# Reviewing a nanobody against a molybdopterin synthase sulfur carrier subunit

The surface this nanobody covers is a largely hydrophobic patch of beta strands, bordered by a short polar loop and the C-terminal tail. It belongs to the molybdopterin synthase sulfur carrier subunit from Cerasicoccus. Structures and effects alike are computed, not measured, with each effect resting on a score for the predicted interface.

Target sequence: MKSVTMLYFAQLSAQAGCAEERWETDVSSLQELFAELKQQHTWTLSLNKVRFARNDAFCAADESFDDGDVLAIMPPMSGG

Starting nanobody: QVQLQESGGGLVQAGGSLRLSCAASGSISSIDFMGWYRQAPGKQRELVAAIFRAGHTFYANSVKGRFTISRDNAANTVYLQMNSLKPEDTAVYYCNVDLGIPGRPSGDYWGQGTQVTVSS

Here is the predicted structure of the unmutated complex.
Amino acid sequence: MKSVTMLYFAQLSAQAGCAEERWETDVSSLQELFAELKQQHTWTLSLNKVRFARNDAFCAADESFDDGDVLAIMPPMSGG
Amino acid sequence: QVQLQESGGGLVQAGGSLRLSCAASGSISSIDFMGWYRQAPGKQRELVAAIFRAGHTFYANSVKGRFTISRDNAANTVYLQMNSLKPEDTAVYYCNVDLGIPGRPSGDYWGQGTQVTVSS
């Protein structure tokens, strides 16, 4: 069981009803974590439309994360 | 309507430093996300650094440890301190902001860009 700090912004934070929350999970990768969060918050964006960051660095969806990490999920910021 | 003005670019030798500024104009009470992107000739625009409203910061691995993003919320301004510059940092640098307005699609607020050229 890992406990992480989740950061959301733009439509993801609006749909979640919060910009920051503590999240407990047993999954291993950011893509699995996204699936949990998408179910919970009824997000409409698909995985291939979001960008992840772990602590202070942008990262890929297939990366793992650790207990106590600060994780961010960002929707696309540009339409072009 | 938000307008962005980047400044602080220029020509610098490798190992040098530059500080970029991005001032947002218009009636902005808060900014949820501010980021710096760069685009080199023939390459796609890449996100270099980002800062959240709560002060959390994130960096591309290529600049981590060399660049520092910061913001002055009272002035609606974001800064990028670029140290230990390399020729591969040569690009036009753009800022982007997201106001976090509920019930609206994500905003696409871009500045006009500022050129950074790093000579070897």

Numbering runs sequentially along each chain, without an antibody scheme. At the start, the nanobody's CDR2 lies across target Leu7, Phe9 and Phe58, CDR1 reaches target Met74 and Met77, and framework Lys64 forms a salt bridge with target Asp56. Each round alters the best design so far, called the template, and every change is in the binder.

## Round 1: His56 to Phe and Gly107 to Glu

His56 in CDR2 rests on target Leu7, while Gly107 in CDR3 has no steady contact. The pair is far inferior by the score. No reliable pose emerges, and this round alone cannot say which change is responsible.

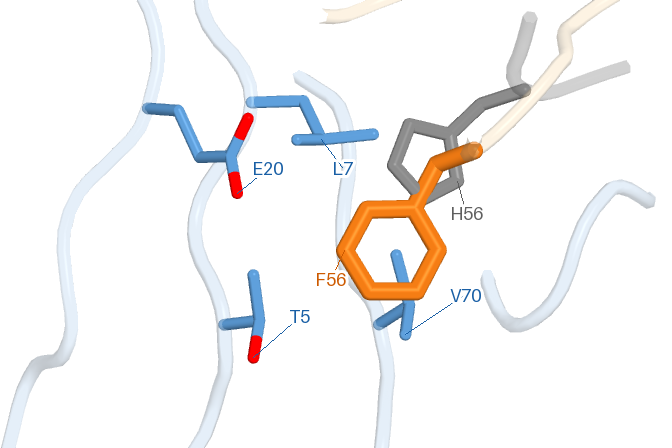
His56 to Phe near target Thr5, Leu7, Glu20 and Val70, with the old side chain gray, the new one orange and target residues blue. Only one of the repeated predictions is pictured each time, with dashes for its possible hydrogen bonds; the text goes by what most predictions agree on, which may be fewer bonds.

## Round 2: Tyr59 to Leu

Tyr59 in CDR2 forms backbone hydrogen bonds with target Asp56 and Phe58. The predicted effect is strongly negative, and the binder's placement becomes uncertain. Leucine has the same backbone groups, so the ring may help hold them in position.

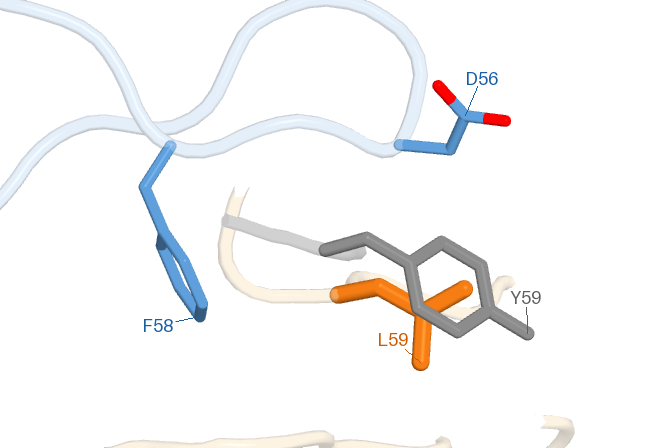
Tyr59 to Leu beside target Asp56 and Phe58.

## Round 3: Gly107 to Glu

Gly107, which has no steady target partner, now changes alone. The modelled interface improves greatly, and this becomes the template. Glu107 makes no steady contact either, but the pose shifts: binder His56 and Phe58 gain target Phe9, and binder Phe58 trades target Asn55 for Met74. Replacing a flexible glycine may favor a different CDR3 shape. The result also points to His56 to Phe as the harmful change in round 1.

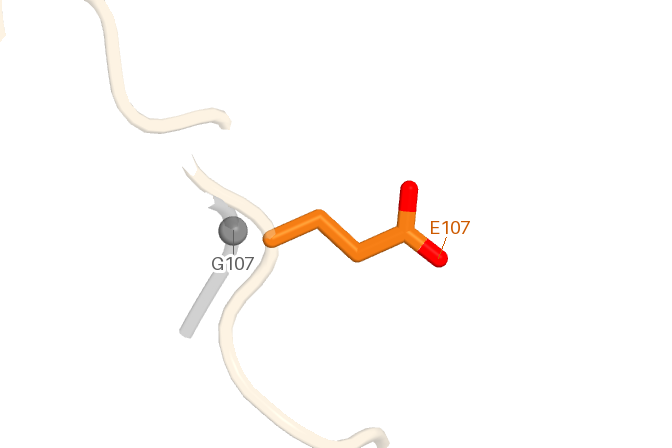
Gly107 to Glu, with the old binder overlaid on the new pose and no target residue close enough to draw.

## Round 4: Tyr59 to His

The residue that pairs its backbone with target Asp56 and Phe58 receives a smaller, more polar ring. The modelled interface deteriorates sharply, leaving no dependable pose. Aromatic character alone is apparently insufficient here.

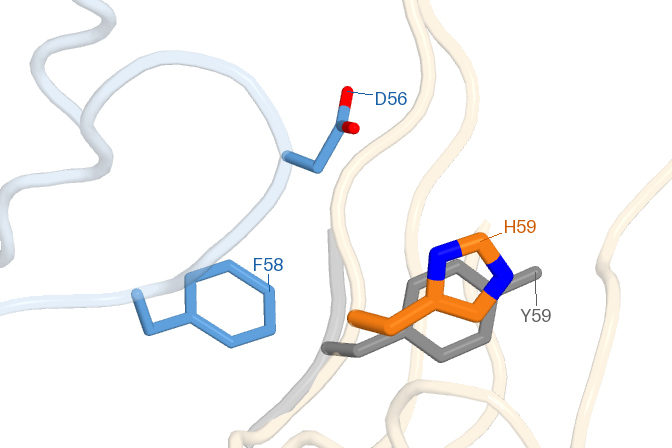
Tyr59 to His beside target Asp56 and Phe58.

## Round 5: Phe52 to Ser and His56 to Lys

In CDR2, Phe52 lies against target Phe9, Met74 and Met77, and His56 against Leu7 and Phe9. By the score, the variant is much inferior. Ser52 keeps only Phe9, and Lys56 only Leu7. Binder Phe33 picks up target Phe9 and Met74, but the Lys64 salt bridge and contacts with the tail disappear. Small polar and charged side chains probably cover this greasy patch less well than rings.

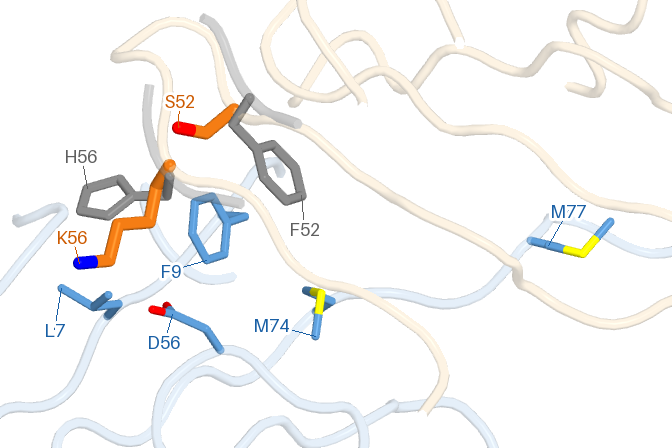
Phe52 to Ser and His56 to Lys among target Leu7, Phe9, Met74 and Met77.

## Round 6: Asp32 to Glu and Phe52 to Tyr

Asp32 in CDR1 grazes target Ala10, and Phe52 covers target Phe9, Met74 and Met77. The predicted effect is positive, and both changes enter the template. Tyr52 keeps all three partners, while the longer Glu32 brushes Phe9 as well as Ala10. The contacts differ too little to explain the gain or assign it to either change.

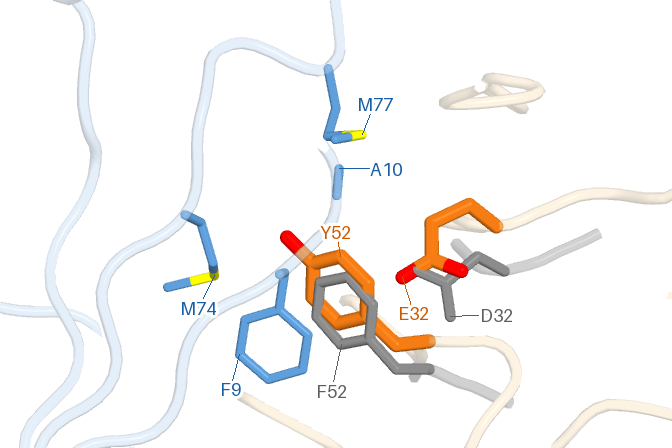
Phe52 to Tyr and Asp32 to Glu near target Phe9, Ala10, Met74 and Met77.

## Round 7: Asp98 to Ala

Asp98 in CDR3 sits against target Met77. With alanine, the modelled interface deteriorates badly. The Met77 contact survives, so packing does not explain the loss. The carboxylate may help organize CDR3 beside the tail.

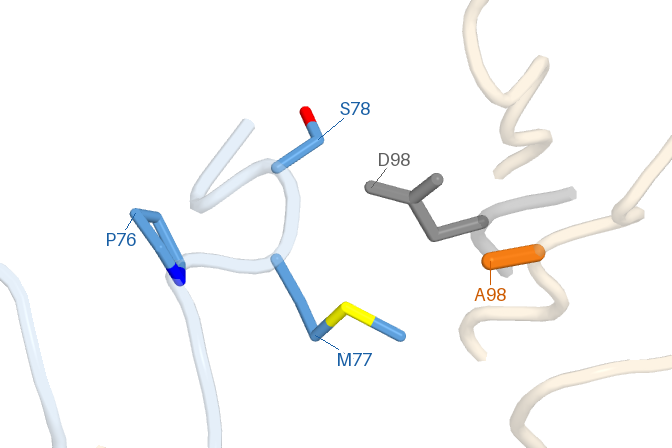
Asp98 to Ala beside target Pro76, Met77 and Ser78.

## Round 8: Phe33 to Ala and Asp98 to Ala

Both Phe33 in CDR1 and Asp98 touch target Met77. Trimming them has a large negative predicted effect. Unlike Ala98 alone, the pair yields no reliable pose, perhaps because too little remains around the methionine.

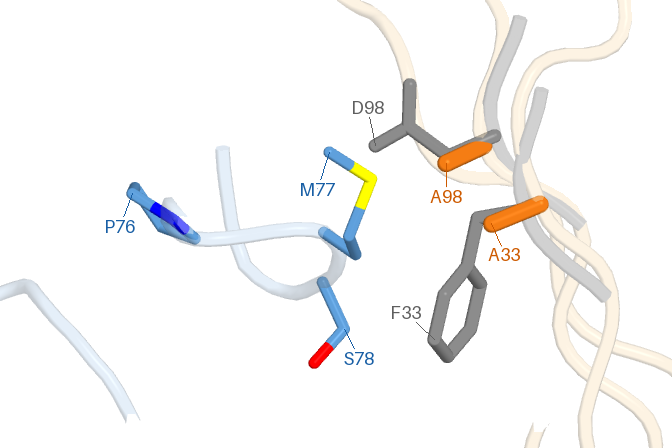
Asp98 to Ala and Phe33 to Ala, overlaid on the earlier pose near target Pro76, Met77 and Ser78.

## Round 9: Phe33 to Gly and Asp108 to Glu

Phe33 contacts target Met77, while Asp108 in CDR3 leans on target Ser78 and hydrogen-bonds to the Gly79 backbone. The result is inferior by the score. Gly33 hardly reaches Met77, and Glu108 has no steady contact. Either an unfilled space or an overlong acid could be responsible.

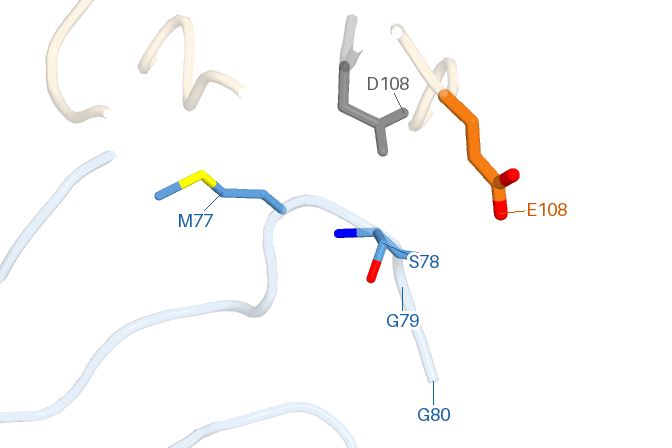
Asp108 to Glu beside the target tail from Met77 to Gly80.

## Round 10: Phe58 to Tyr and Tyr59 to Asn

Binder Phe58 nestles among target Phe9, Ala53, Asp56, Phe58, Ala72 and Met74, next to the backbone pairing of Tyr59. The predicted effect is severely negative, with no settled pose. A hydroxyl may fit poorly in this mostly nonpolar site, but earlier results suggest that losing Tyr59 could suffice.

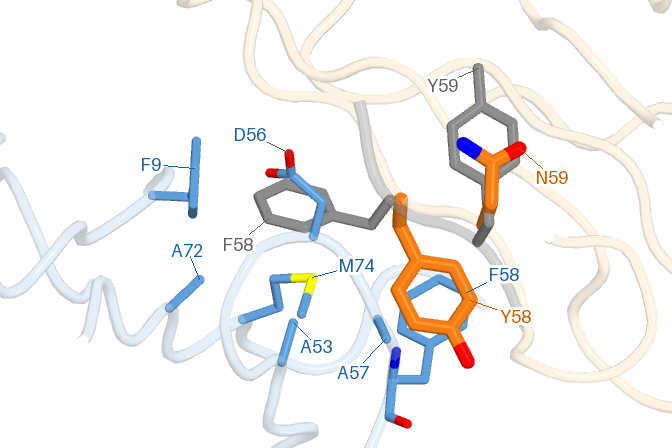
Phe58 to Tyr and Tyr59 to Asn, overlaid on the earlier pose near target Phe9, Ala53, Asp56, Phe58 and Met74.

## Round 11: His56 to Thr and Pro102 to Leu

His56 covers target Leu7 and Phe9, and Pro102 in CDR3 touches target Ala14. This variant scores as far inferior and cannot be placed with confidence. Threonine removes a flat ring and leucine removes a loop constraint, and either could matter.

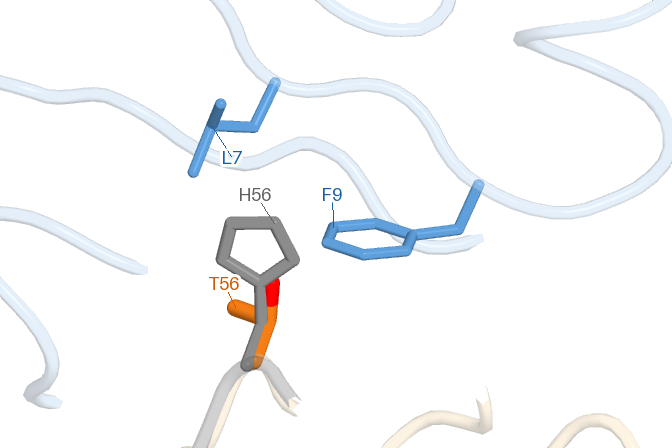
His56 to Thr, overlaid on the earlier pose near target Leu7 and Phe9.

## Round 12: Phe33 to Ile and Asp108 to Asn

Phe33 meets target Met77, and Asp108 engages target Ser78 and Gly79. A steep deterioration of the modelled interface follows. Ile33 still touches Met77, which gains binder Ala50 as a neighbor but loses Asp98. Asn108 keeps Ser78 without the Gly79 hydrogen bond. The tail's hold seems disturbed, though neither change is isolated.

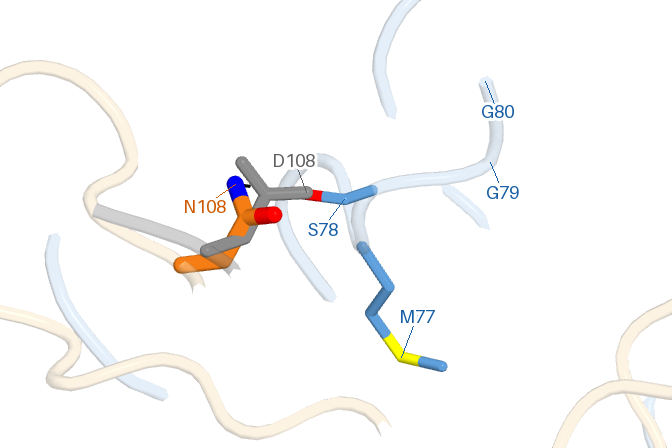
Asp108 to Asn beside the target tail from Met77 to Gly80.

## Round 13: Tyr59 to Phe and Gly100 to Ala

Tyr59 pairs with the backbone of target Asp56 and Phe58, and Gly100 in CDR3 skims target Ala10. The predicted effect is negative. Ala100 has no steady contact, while Phe59 preserves the backbone bonds. Since Leu59 and His59 give no reliable pose, a six-membered aromatic ring probably supports this pairing. The loss could come from either the missing hydroxyl or the added methyl.

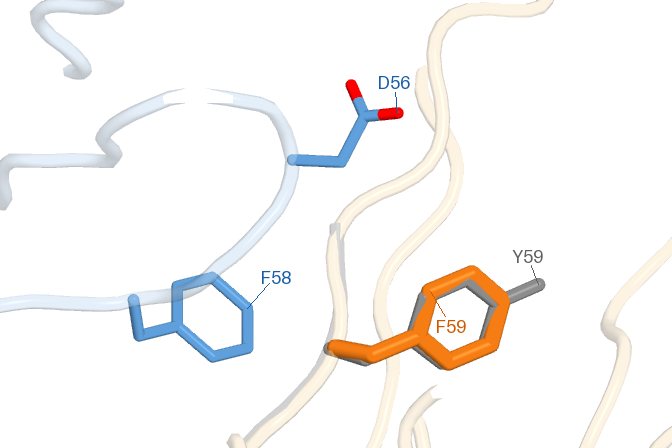
Tyr59 to Phe beside target Asp56 and Phe58.

## Round 14: Asp98 to Met and Gly100 to Leu

Asp98 lies on target Met77, and Gly100 only brushes target Ala10. The variant is markedly inferior by the score. Yet Met98 retains Met77, Leu100 packs against Ala10, and binder Glu32 and Asp108 gain hydrogen bonds to the backbones of target Ala10 and Ser78, respectively. These contacts do not explain the decline, though it agrees with round 7 in suggesting a need for Asp98.

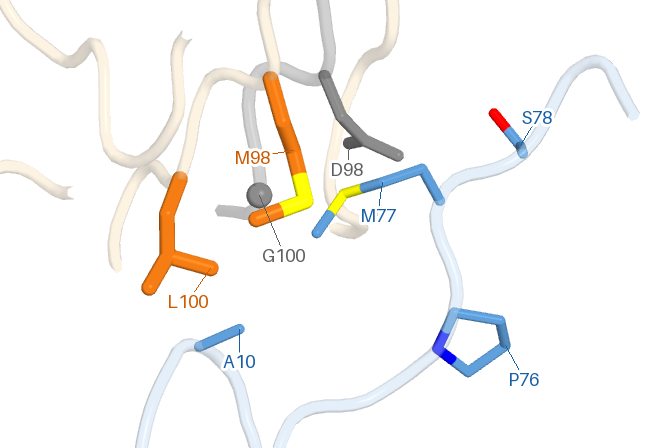
Asp98 to Met and Gly100 to Leu near target Ala10, Pro76, Met77 and Ser78.

## Round 15: Tyr52 to Met and Phe58 to Val

Both rings rest on target Phe9 and Met74, with binder Phe58 extending to target Ala53 and Ala72. The modelled interface deteriorates heavily, and no trustworthy pose remains. Both replacements are hydrophobic, so ring size and shape likely matter at one position or both.

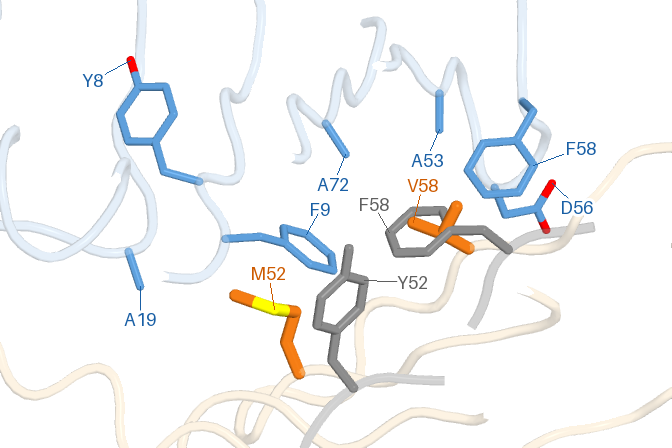
Phe58 to Val and Tyr52 to Met near target Phe9, Ala53, Phe58 and Ala72.

## Round 16: Phe33 to Ala and Ala50 to Ile

Phe33 lies against target Met77, and Ala50 in CDR2 just reaches target Phe58. The pair is superior by the score and becomes the template. Ala33 makes no steady contact, but Ile50 packs against both Phe58 and Met77. The pose shifts: binder Leu99 forms a backbone hydrogen bond with target Ser78 and touches Gly79, while Asp108 stops packing against Ser78. Ile50 plausibly fills space the ring vacates, a compensation absent from earlier variants at position 33, but neither change is tested alone.

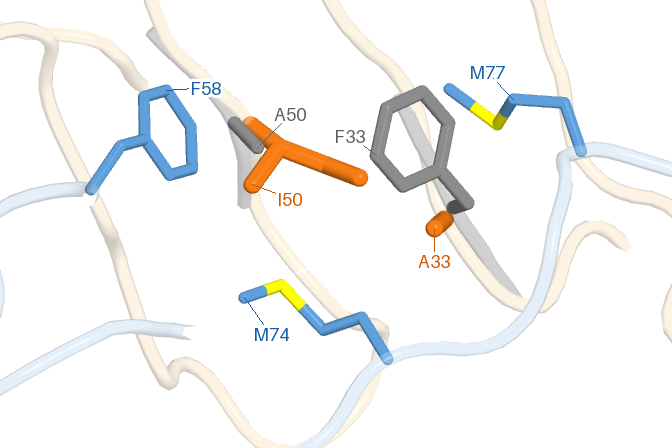
Ala50 to Ile and Phe33 to Ala near target Phe58, Met74 and Met77.

## Round 17: Asn96 to Leu and Leu99 to Asn

In CDR3, Asn96 lightly touches target Met77, and Leu99 holds target Ser78 and Gly79. The predicted effect is large and negative. In a shifted pose, Leu96 packs against target Phe9 and Met77, but Asn99 has no steady contact and binder Asp98 loses its hydrogen bonds to Ser78. The added packing apparently cannot repay the loss of tail bonding.

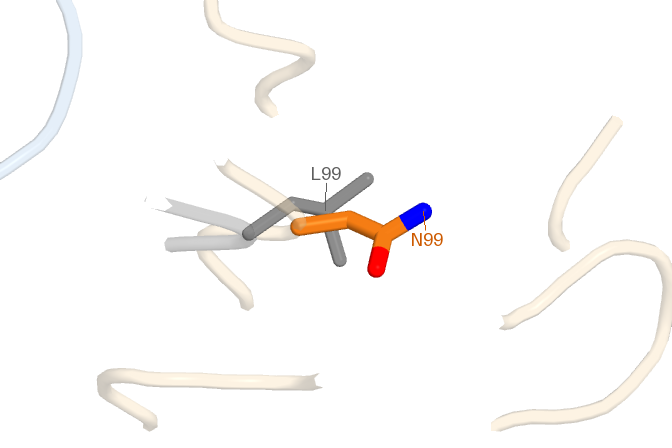
Leu99 to Asn, with the old binder overlaid on the new pose and no target residue close enough to draw.

## Round 18: Tyr52 to Asp

Tyr52 now sits on target Phe9 and Met74. Aspartate proves far inferior by the score and gives no credible pose. A short, charged side chain probably covers little of this nonpolar surface and is costly to bury there.

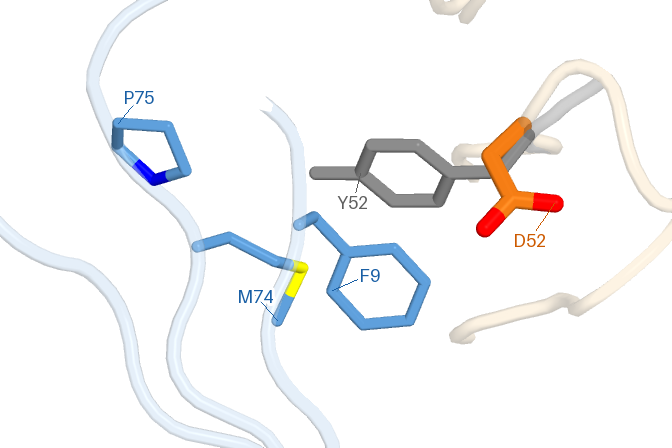
Tyr52 to Asp, overlaid on the earlier pose near target Phe9, Met74 and Pro75.

## Round 19: Asp98 to Arg

Asp98 packs against target Met77 and hydrogen-bonds to both the backbone and side chain of Ser78. The modelled interface deteriorates drastically, leaving the pose uncertain. Together with the alanine and methionine variants, this suggests that a short hydrogen-bond acceptor suits the position.

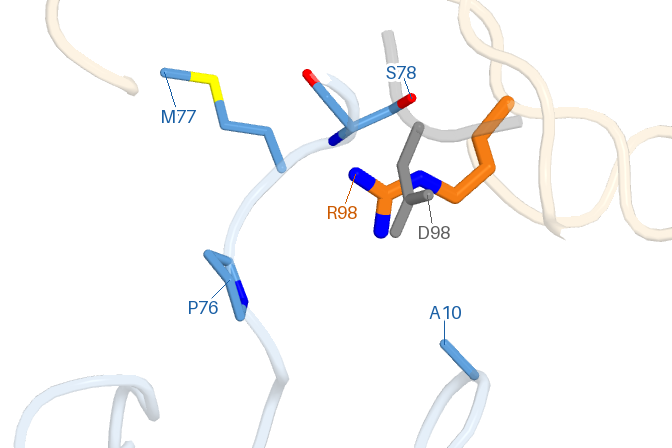
Asp98 to Arg near target Ala10, Pro76, Met77 and Ser78.

## What the target wants from a binder

The best design is the round 16 template, which has a confidently predicted interface and is far superior to the start by the score. It carries Asp32 to Glu, Phe33 to Ala, Ala50 to Ile, Phe52 to Tyr and Gly107 to Glu.

Final nanobody: QVQLQESGGGLVQAGGSLRLSCAASGSISSIEAMGWYRQAPGKQRELVAIIYRAGHTFYANSVKGRFTISRDNAANTVYLQMNSLKPEDTAVYYCNVDLGIPGRPSEDYWGQGTQVTVSS

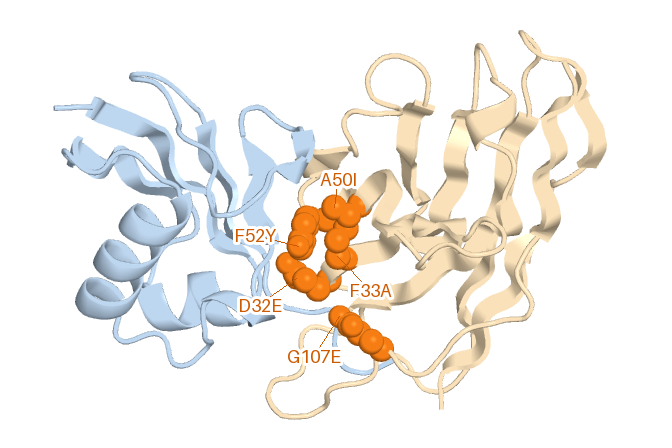
The final complex, with the target pale blue, the binder pale orange and side chains that differ from the start as orange spheres.

The predictions favor rings over the target's hydrophobic strands: binder Tyr52 on Phe9 and Met74, His56 on Leu7 and Phe9, and Phe58 in the site around Ala53 and Ala72. They favor Tyr59 for backbone pairing with target Asp56 and Phe58, flanked by polar contacts from binder Asn61 and Lys64. Target Met77 appears to need nonpolar cover, supplied by binder Ile50 in combination with a small residue at 33.

Along the tail, the predictions favor binder Asp98 and Leu99 bonding to target Ser78, with binder Arg104 and Tyr109 continuing to target Gly79 and Gly80. Glutamate at 107 is preferred over glycine despite having no steady contact.

They argue against small polar residues at 52, phenylalanine at 56, leucine or histidine at 59, replacing Asp98, and shrinking residue 33 without filling in nearby. Extra hydrophobic contact is not favored when it comes with the loss of hydrogen bonds to the tail.